The target was a SUEL-type lectin domain-containing protein from Poeciliinae, possibly a single domain of it: SSPTIRSVVACEESMAGLVCAENEPITVISATYGRSDQTTCSNGIPDDQTKNTDCAMKTNLVVQRIRRCEGQFLCPVFVSSSVFGDPCVGTYKYLEVKYICECE

The starting binder was a nanobody of 123 residues: QVQLQESGGGLVQAGGSLRLSCAASGRTFDEDAMGWFRQAPGKEREFVTAIFSSGIVFNYADSVKGRFTISRDNAKNTAYLQMNSLKPEDTAVYYCAGLNFSDEPKPNFVSYWGQGTQVTVSS

The predicted pose of the binder on its target:
Amino acid sequence: SSPTIRSVVACEESMAGLVCAENEPITVISATYGRSDQTTCSNGIPDDQTKNTDCAMKTNLVVQRIRRCEGQFLCPVFVSSSVFGDPCVGTYKYLEVKYICECE
Amino acid sequence: QVQLQESGGGLVQAGGSLRLSCAASGRTFDEDAMGWFRQAPGKEREFVTAIFSSGIVFNYADSVKGRFTISRDNAKNTAYLQMNSLKPEDTAVYYCAGLNFSDEPKPNFVSYWGQGTQVTVSS
Repeated sequence: SSPTIRSVVACEESMAGLVCAENEPITVISATYGRSDQTTCSNGIPDDQTKNTDCAMKTNLVVQRIRRCEGQFLCPVFVSSSVFGDPCVGTYKYLEVKYICECE
Repeated sequence: QVQLQESGGGLVQAGGSLRLSCAASGRTFDEDAMGWFRQAPGKEREFVTAIFSSGIVFNYADSVKGRFTISRDNAKNTAYLQMNSLKPEDTAVYYCAGLNFSDEPKPNFVSYWGQGTQVTVSS
């Protein structure tokens, strides 16, 4: 059957955990760190920290850190501007990873 | 060598609760995380959840989100799995595991396995 794209979103200072079954290794489709809408990771966050939705980092560093998960079945990723750099100071950010779990 | 001992399993009715414990003994606790896997009859062992020594939760399997909660007591080298709103589908042997994620070149990141404790949820 067609592989189902999975998505994980983890807010600033939390853990993004990619999870597949043991015989279905991870393949990363995309990874973005920043903010592209006002509602994701917004509960309890002041409006002035969620207004900037033109905040994204698409660097080799972000993608390369997430691609270390490829071939594994469980992969933790800590989400922080200390890991990825800060594309927009003052904006509350999140990591979004899209991946598949596919039998080989 | 490290030994992991599970406890708290048993028979419970659907909708009920159980709390599993996993105590580590033998040597200094130094793995990145402690976690829980489960294996139902006729199925492959699946990841349930894990918690780092920092207290950060790795993740929960989709099938248990909102119902199971992992915690740990670092002074006792013990991890706990609070299982609420149990369903017959949760019936399995639950294994505690010590996990190391850094620099693992293979998909096998479990350093230590417990012996397992049976959880049976009757309808």

The site considered here included the target's strand residues Met15, Gly17, Val19, Leu74, Cys75 and Pro76, a mostly nonpolar set, along with Glu22, Gln72 and Phe73 in loops and Arg68 in a helix. Every complex was modeled and every outcome predicted from those models, with nothing measured. Numbering runs sequentially along each chain and follows no antibody scheme. Each variant was made by mutating the best binder so far, called the incumbent.

The first variant changed phenylalanine 52 to tyrosine and phenylalanine 58 to leucine in CDR2, and phenylalanine 109 to leucine in CDR3, for a predicted loss in binding. Neither it nor the starting design could be placed reliably on the target, so no contact explained the result.

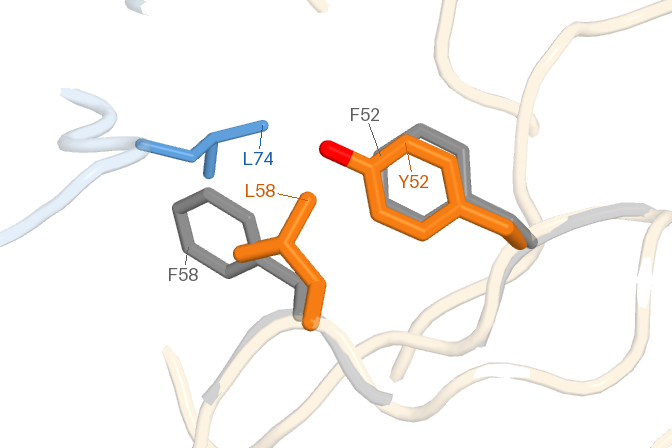
Phenylalanine 52 to tyrosine and phenylalanine 58 to leucine are shown with target Leu74, with old side chains in gray, new ones in orange and the target in blue. The close-ups each come from a single predicted structure, whose polar contacts are dashed; some don't hold up in repeat predictions, and the text doesn't count them.

Changing phenylalanine 58 to threonine and asparagine 59 to isoleucine in CDR2, with glutamate 104 to threonine in CDR3, was predicted to cost affinity. A ring, an amide and a charge went together, and with the binding mode still unsettled, none could be singled out.

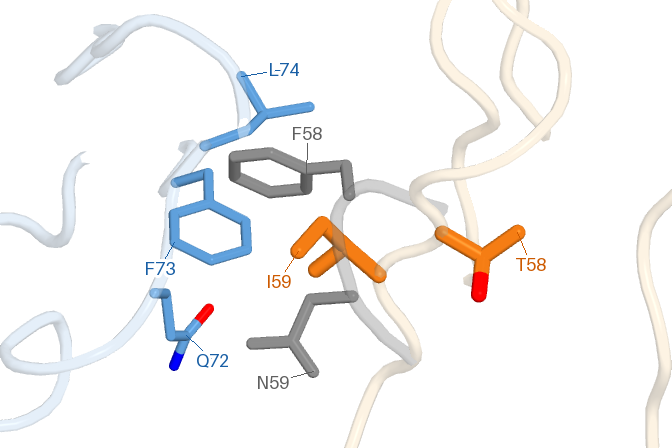
Phenylalanine 58 to threonine and asparagine 59 to isoleucine are shown with target Gln72, Phe73 and Leu74.

Relative to the incumbent, the variant with proline 107 to methionine in CDR3 was expected to bind about the same. Trading a rigid residue for a flexible one left the placement uncertain, and the mutation was not kept.

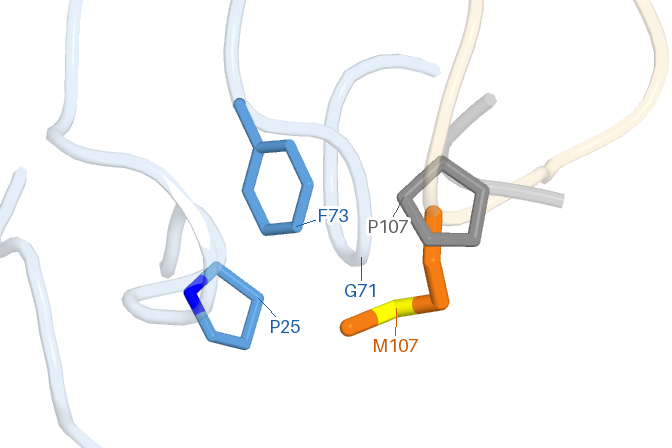
Proline 107 to methionine is shown with target Pro25, Gly71 and Phe73.

Isoleucine 56 to leucine in CDR2, with phenylalanine 101 to asparagine and glutamate 104 to glutamine in CDR3, made a weaker predicted binder. Losing the aromatic ring may have mattered, but there was no dependable complex to inspect.

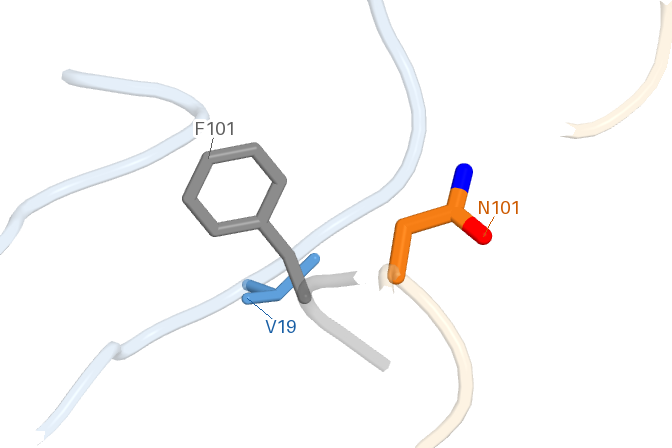
Phenylalanine 101 to asparagine is shown with target Val19.

As a result of phenylalanine 101 to serine alone, predicted affinity was lost. Contacts remained unclear, but both variants with a small polar residue here had fared worse, suggesting that the ring was useful.

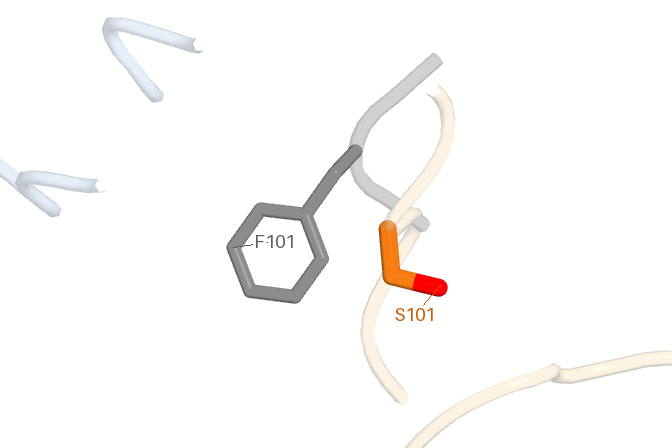
Phenylalanine 101 to serine is shown with no target residue near enough to draw.

Modeling suggested that phenylalanine 52 to leucine, phenylalanine 58 to leucine and asparagine 59 to isoleucine together loosened binding. These aliphatic replacements in CDR2 produced no trustworthy placement, and the starting design remained the incumbent.

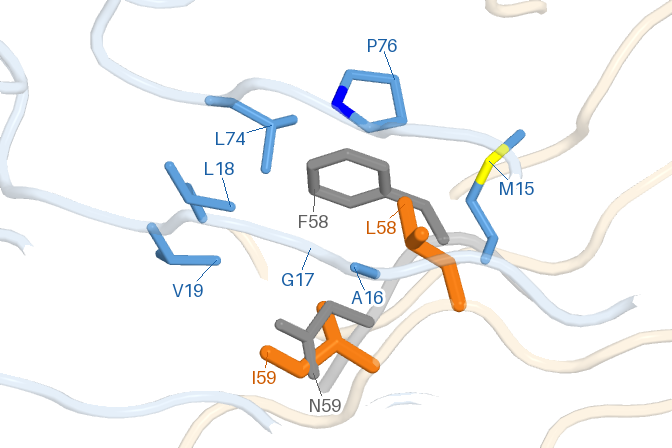
Phenylalanine 58 to leucine and asparagine 59 to isoleucine are shown with target Met15 through Val19, Leu74 and Pro76.

Valine 57 to leucine in CDR2 was a large predicted gain for binding. The nanobody now took up a well-defined position, yet Leu57 only grazed target Met15 and Ala16, too little to explain the gain. Leucine branches farther from the backbone than valine does, and it may have let neighboring binder residues settle against the target's strand. This variant became the incumbent.

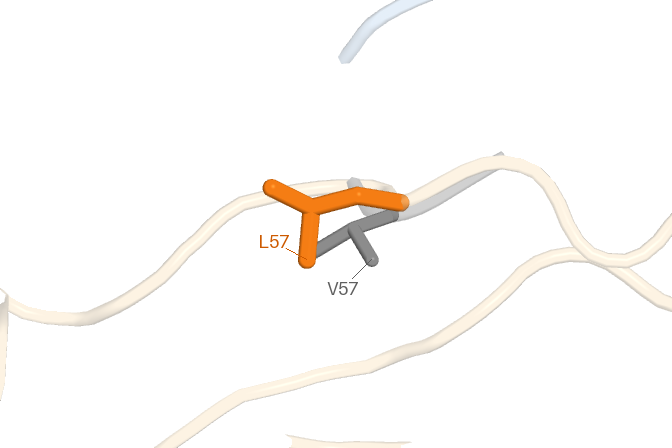
Valine 57 to leucine is shown with no target residue near enough to draw.

Leucine 99 to histidine in CDR3 brought a large loss in computed affinity. Leu99 had made only glancing contact with target Leu74, but with histidine the complex was no longer well defined. The polar ring may have disturbed nonpolar packing that supported the loop, so leucine stayed.

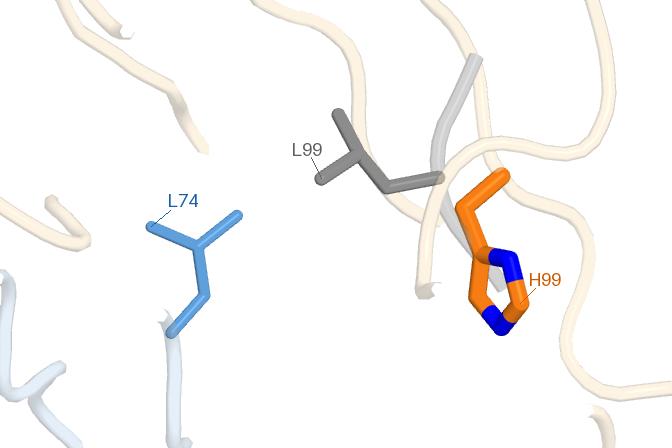
Leucine 99 to histidine is shown with target Leu74.

Compared with the incumbent, the variant with glutamate 104 to arginine was predicted to bind about as well. Glutamate had made no lasting contact, whereas arginine lay against target Arg68, and binder Phe109 gained contact with target Phe73. Repulsion between the two arginines may have offset the added packing. The incumbent was unchanged.

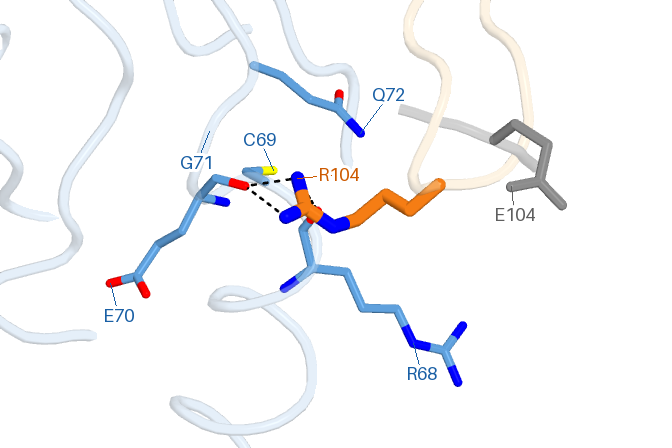
Glutamate 104 to arginine is shown with target Arg68 through Gln72.

Phenylalanine 58 to methionine made a far weaker predicted binder. Phe58 had rested against target Gly17, Val19, Leu74, Cys75 and Pro76, with a hydrogen bond joining its backbone to that of Gly17. With methionine, the binder lost its reliable placement. Glycine leaves room for a flat ring to lie close to a strand, and a flexible chain, although hydrophobic, probably filled that space poorly.

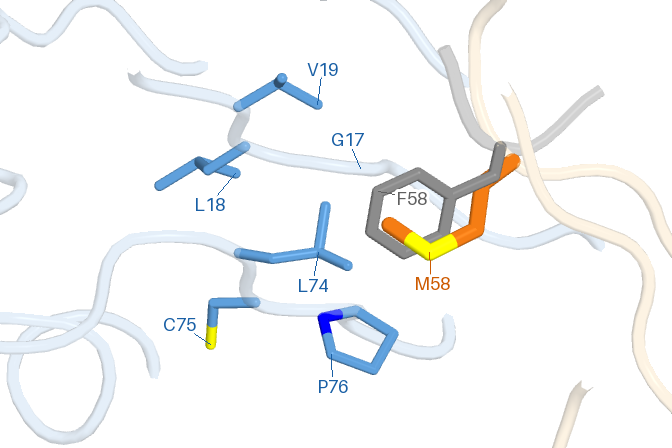
Phenylalanine 58 to methionine is shown with target Gly17 through Val19 and Leu74 through Pro76.

With phenylalanine 109 to proline, predicted affinity was gained. Phenylalanine had touched target Leu74, while proline met both Leu74 and Phe73. In the binder's framework, Phe37 also reached target Phe73, and Arg45 formed a salt bridge with target Glu22. Proline restricts the backbone and may have shaped CDR3 for a closer approach. The mutation joined Leu57 in the incumbent.

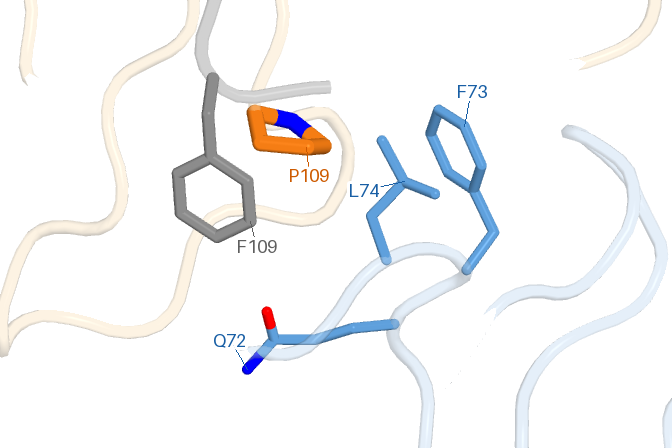
Phenylalanine 109 to proline is shown with target Gln72, Phe73 and Leu74.

The modeled complex suggested that phenylalanine 29 to serine in CDR1, with glutamate 104 to arginine and proline 105 to serine in CDR3, tightened binding. Positions 29 and 105 had no persistent target contact before or after. Unlike the glutamate, Arg104 leaned on target Arg68, despite their like charges, and its backbone hydrogen-bonded to target Gln72.

Target Phe73 also changed partners, leaving binder Phe37 and Pro109 for Pro107, which packed against it and formed a hydrogen bond between their backbones. Removing Pro105 may have freed the loop to shift, though no variant tested that alone. All three mutations were carried forward.

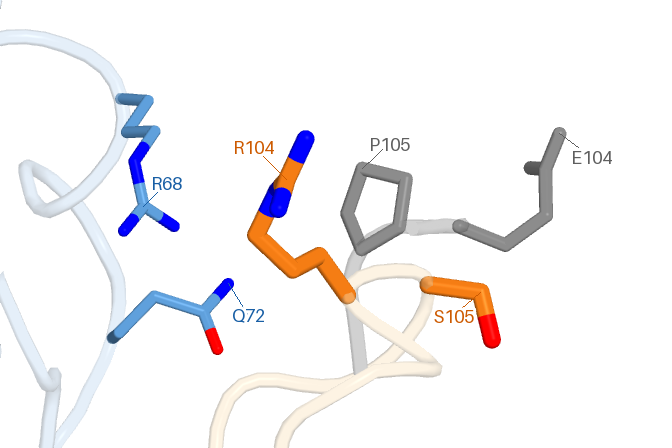
Glutamate 104 to arginine and proline 105 to serine are shown with target Arg68 and Gln72.

Leucine 57 to alanine, phenylalanine 58 to threonine and arginine 104 to lysine together were a large predicted loss for binding. The old residues had, respectively, brushed target Met15, covered the patch around Val19 and Leu74, and engaged Arg68 and Gln72. The variant had no dependable binding mode. Losing Phe58 was a plausible cause, given the methionine result, but the other mutations could have contributed.

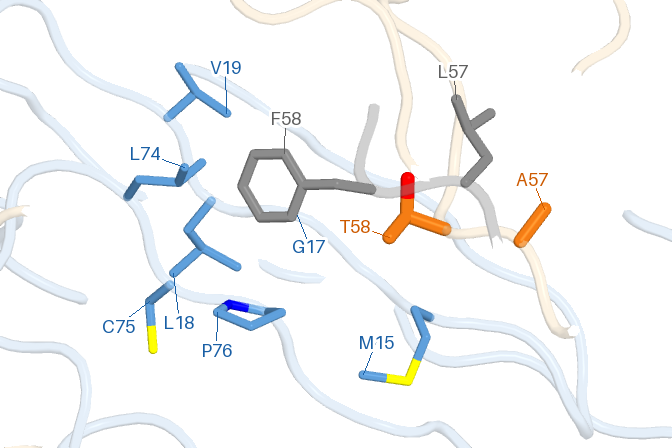
Leucine 57 to alanine and phenylalanine 58 to threonine are shown with target Met15, Gly17 through Val19 and Leu74 through Pro76.

Asparagine 108 to leucine in CDR3 made no real difference to predicted affinity. Asparagine had touched target Phe73, and leucine added Glu22 and Leu74. Placing a nonpolar group beside a charged glutamate may have canceled the benefit of wider packing. Asparagine was retained.

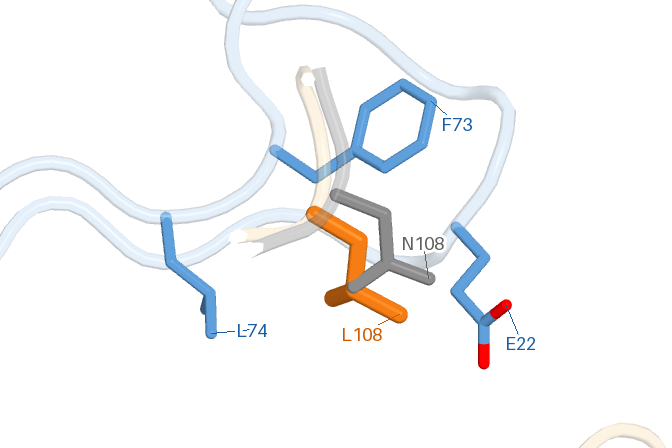
Asparagine 108 to leucine is shown with target Glu22, Phe73 and Leu74.

Relative to the incumbent, the variant with phenylalanine 58 to tryptophan was predicted to bind worse. Tryptophan kept the phenylalanine's partners and also reached target Met15, but binder Asn59 lost its contact with target Val19. The larger ring may have crowded its neighbor out of place, so Phe58 stayed.

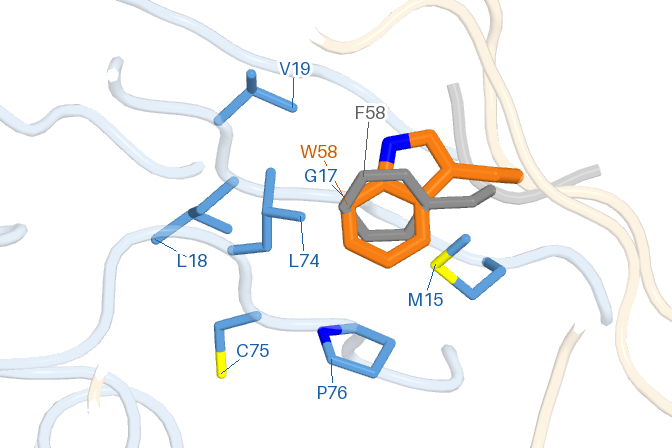
Phenylalanine 58 to tryptophan is shown with target Met15, Gly17 through Val19 and Leu74 through Pro76.

Arginine 104 to serine gave a binder predicted to be about equally effective. Serine gave up both the packing and the charge conflict with target Arg68, while the backbone hydrogen bond to target Gln72 survived. The arginine side chain therefore seemed to add little overall, as its earlier solo test had suggested. The incumbent stood.

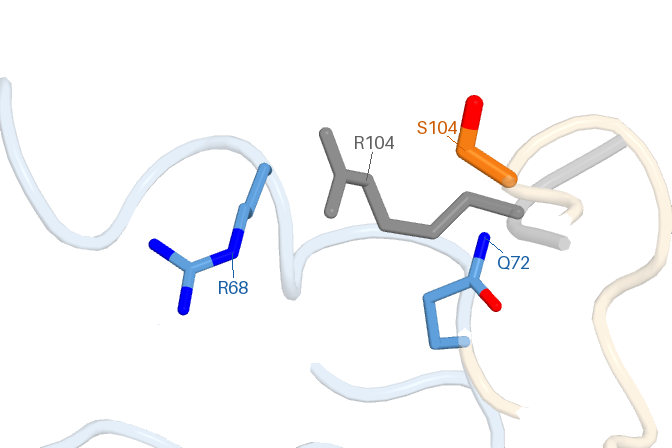
Arginine 104 to serine is shown with target Arg68 and Gln72.

The best design combined phenylalanine 29 to serine, valine 57 to leucine, glutamate 104 to arginine, proline 105 to serine and phenylalanine 109 to proline. It had a confidently modeled interface and was predicted to bind far better than the starting design.

Its sequence was: QVQLQESGGGLVQAGGSLRLSCAASGRTSDEDAMGWFRQAPGKEREFVTAIFSSGILFNYADSVKGRFTISRDNAKNTAYLQMNSLKPEDTAVYYCAGLNFSDRSKPNPVSYWGQGTQVTVSS

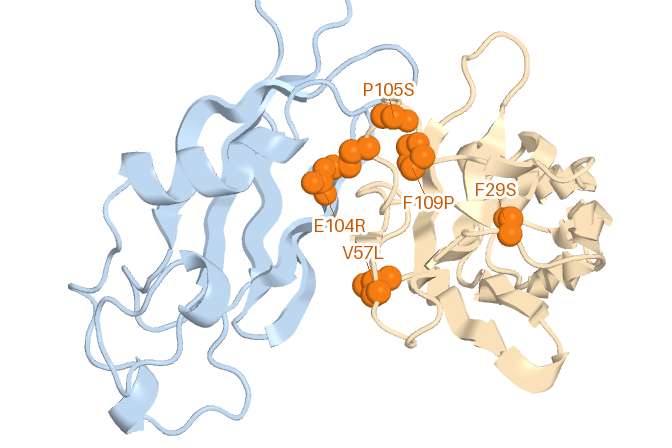
The whole final complex is shown with the target in pale blue, the binder in pale orange and the side chains that differ from the start as orange spheres.

For this target, the predictions favored well-fitted aromatic rings over the nonpolar strands. Binder Phe58 lay on target Gly17, Val19 and Leu74 through Pro76, and both methionine and tryptophan served less well there. Around it, binder Phe47 covered target Val19 and Leu74, Phe52 covered Met15 and Pro76, and Phe101 covered Leu74 and Pro76. Binder Ile56 met target Met15, while the polar Asn59 touched target Val19 and hydrogen-bonded to the backbone of Gly17.

The predictions also favored residues that seemed to shape the binder's loops: leucine at 57 and 99, despite their light contacts, and proline at 109, against target Leu74. The preferred CDR3 offered backbone hydrogen bonds from position 104 to target Gln72 and from Pro107 to target Phe73, and it tolerated arginine or serine at 104 and asparagine or leucine at 108. The models argued against replacing Phe58, putting histidine at 99 or a small polar residue at 101, and assuming that a side chain will help simply because it touches more of the target.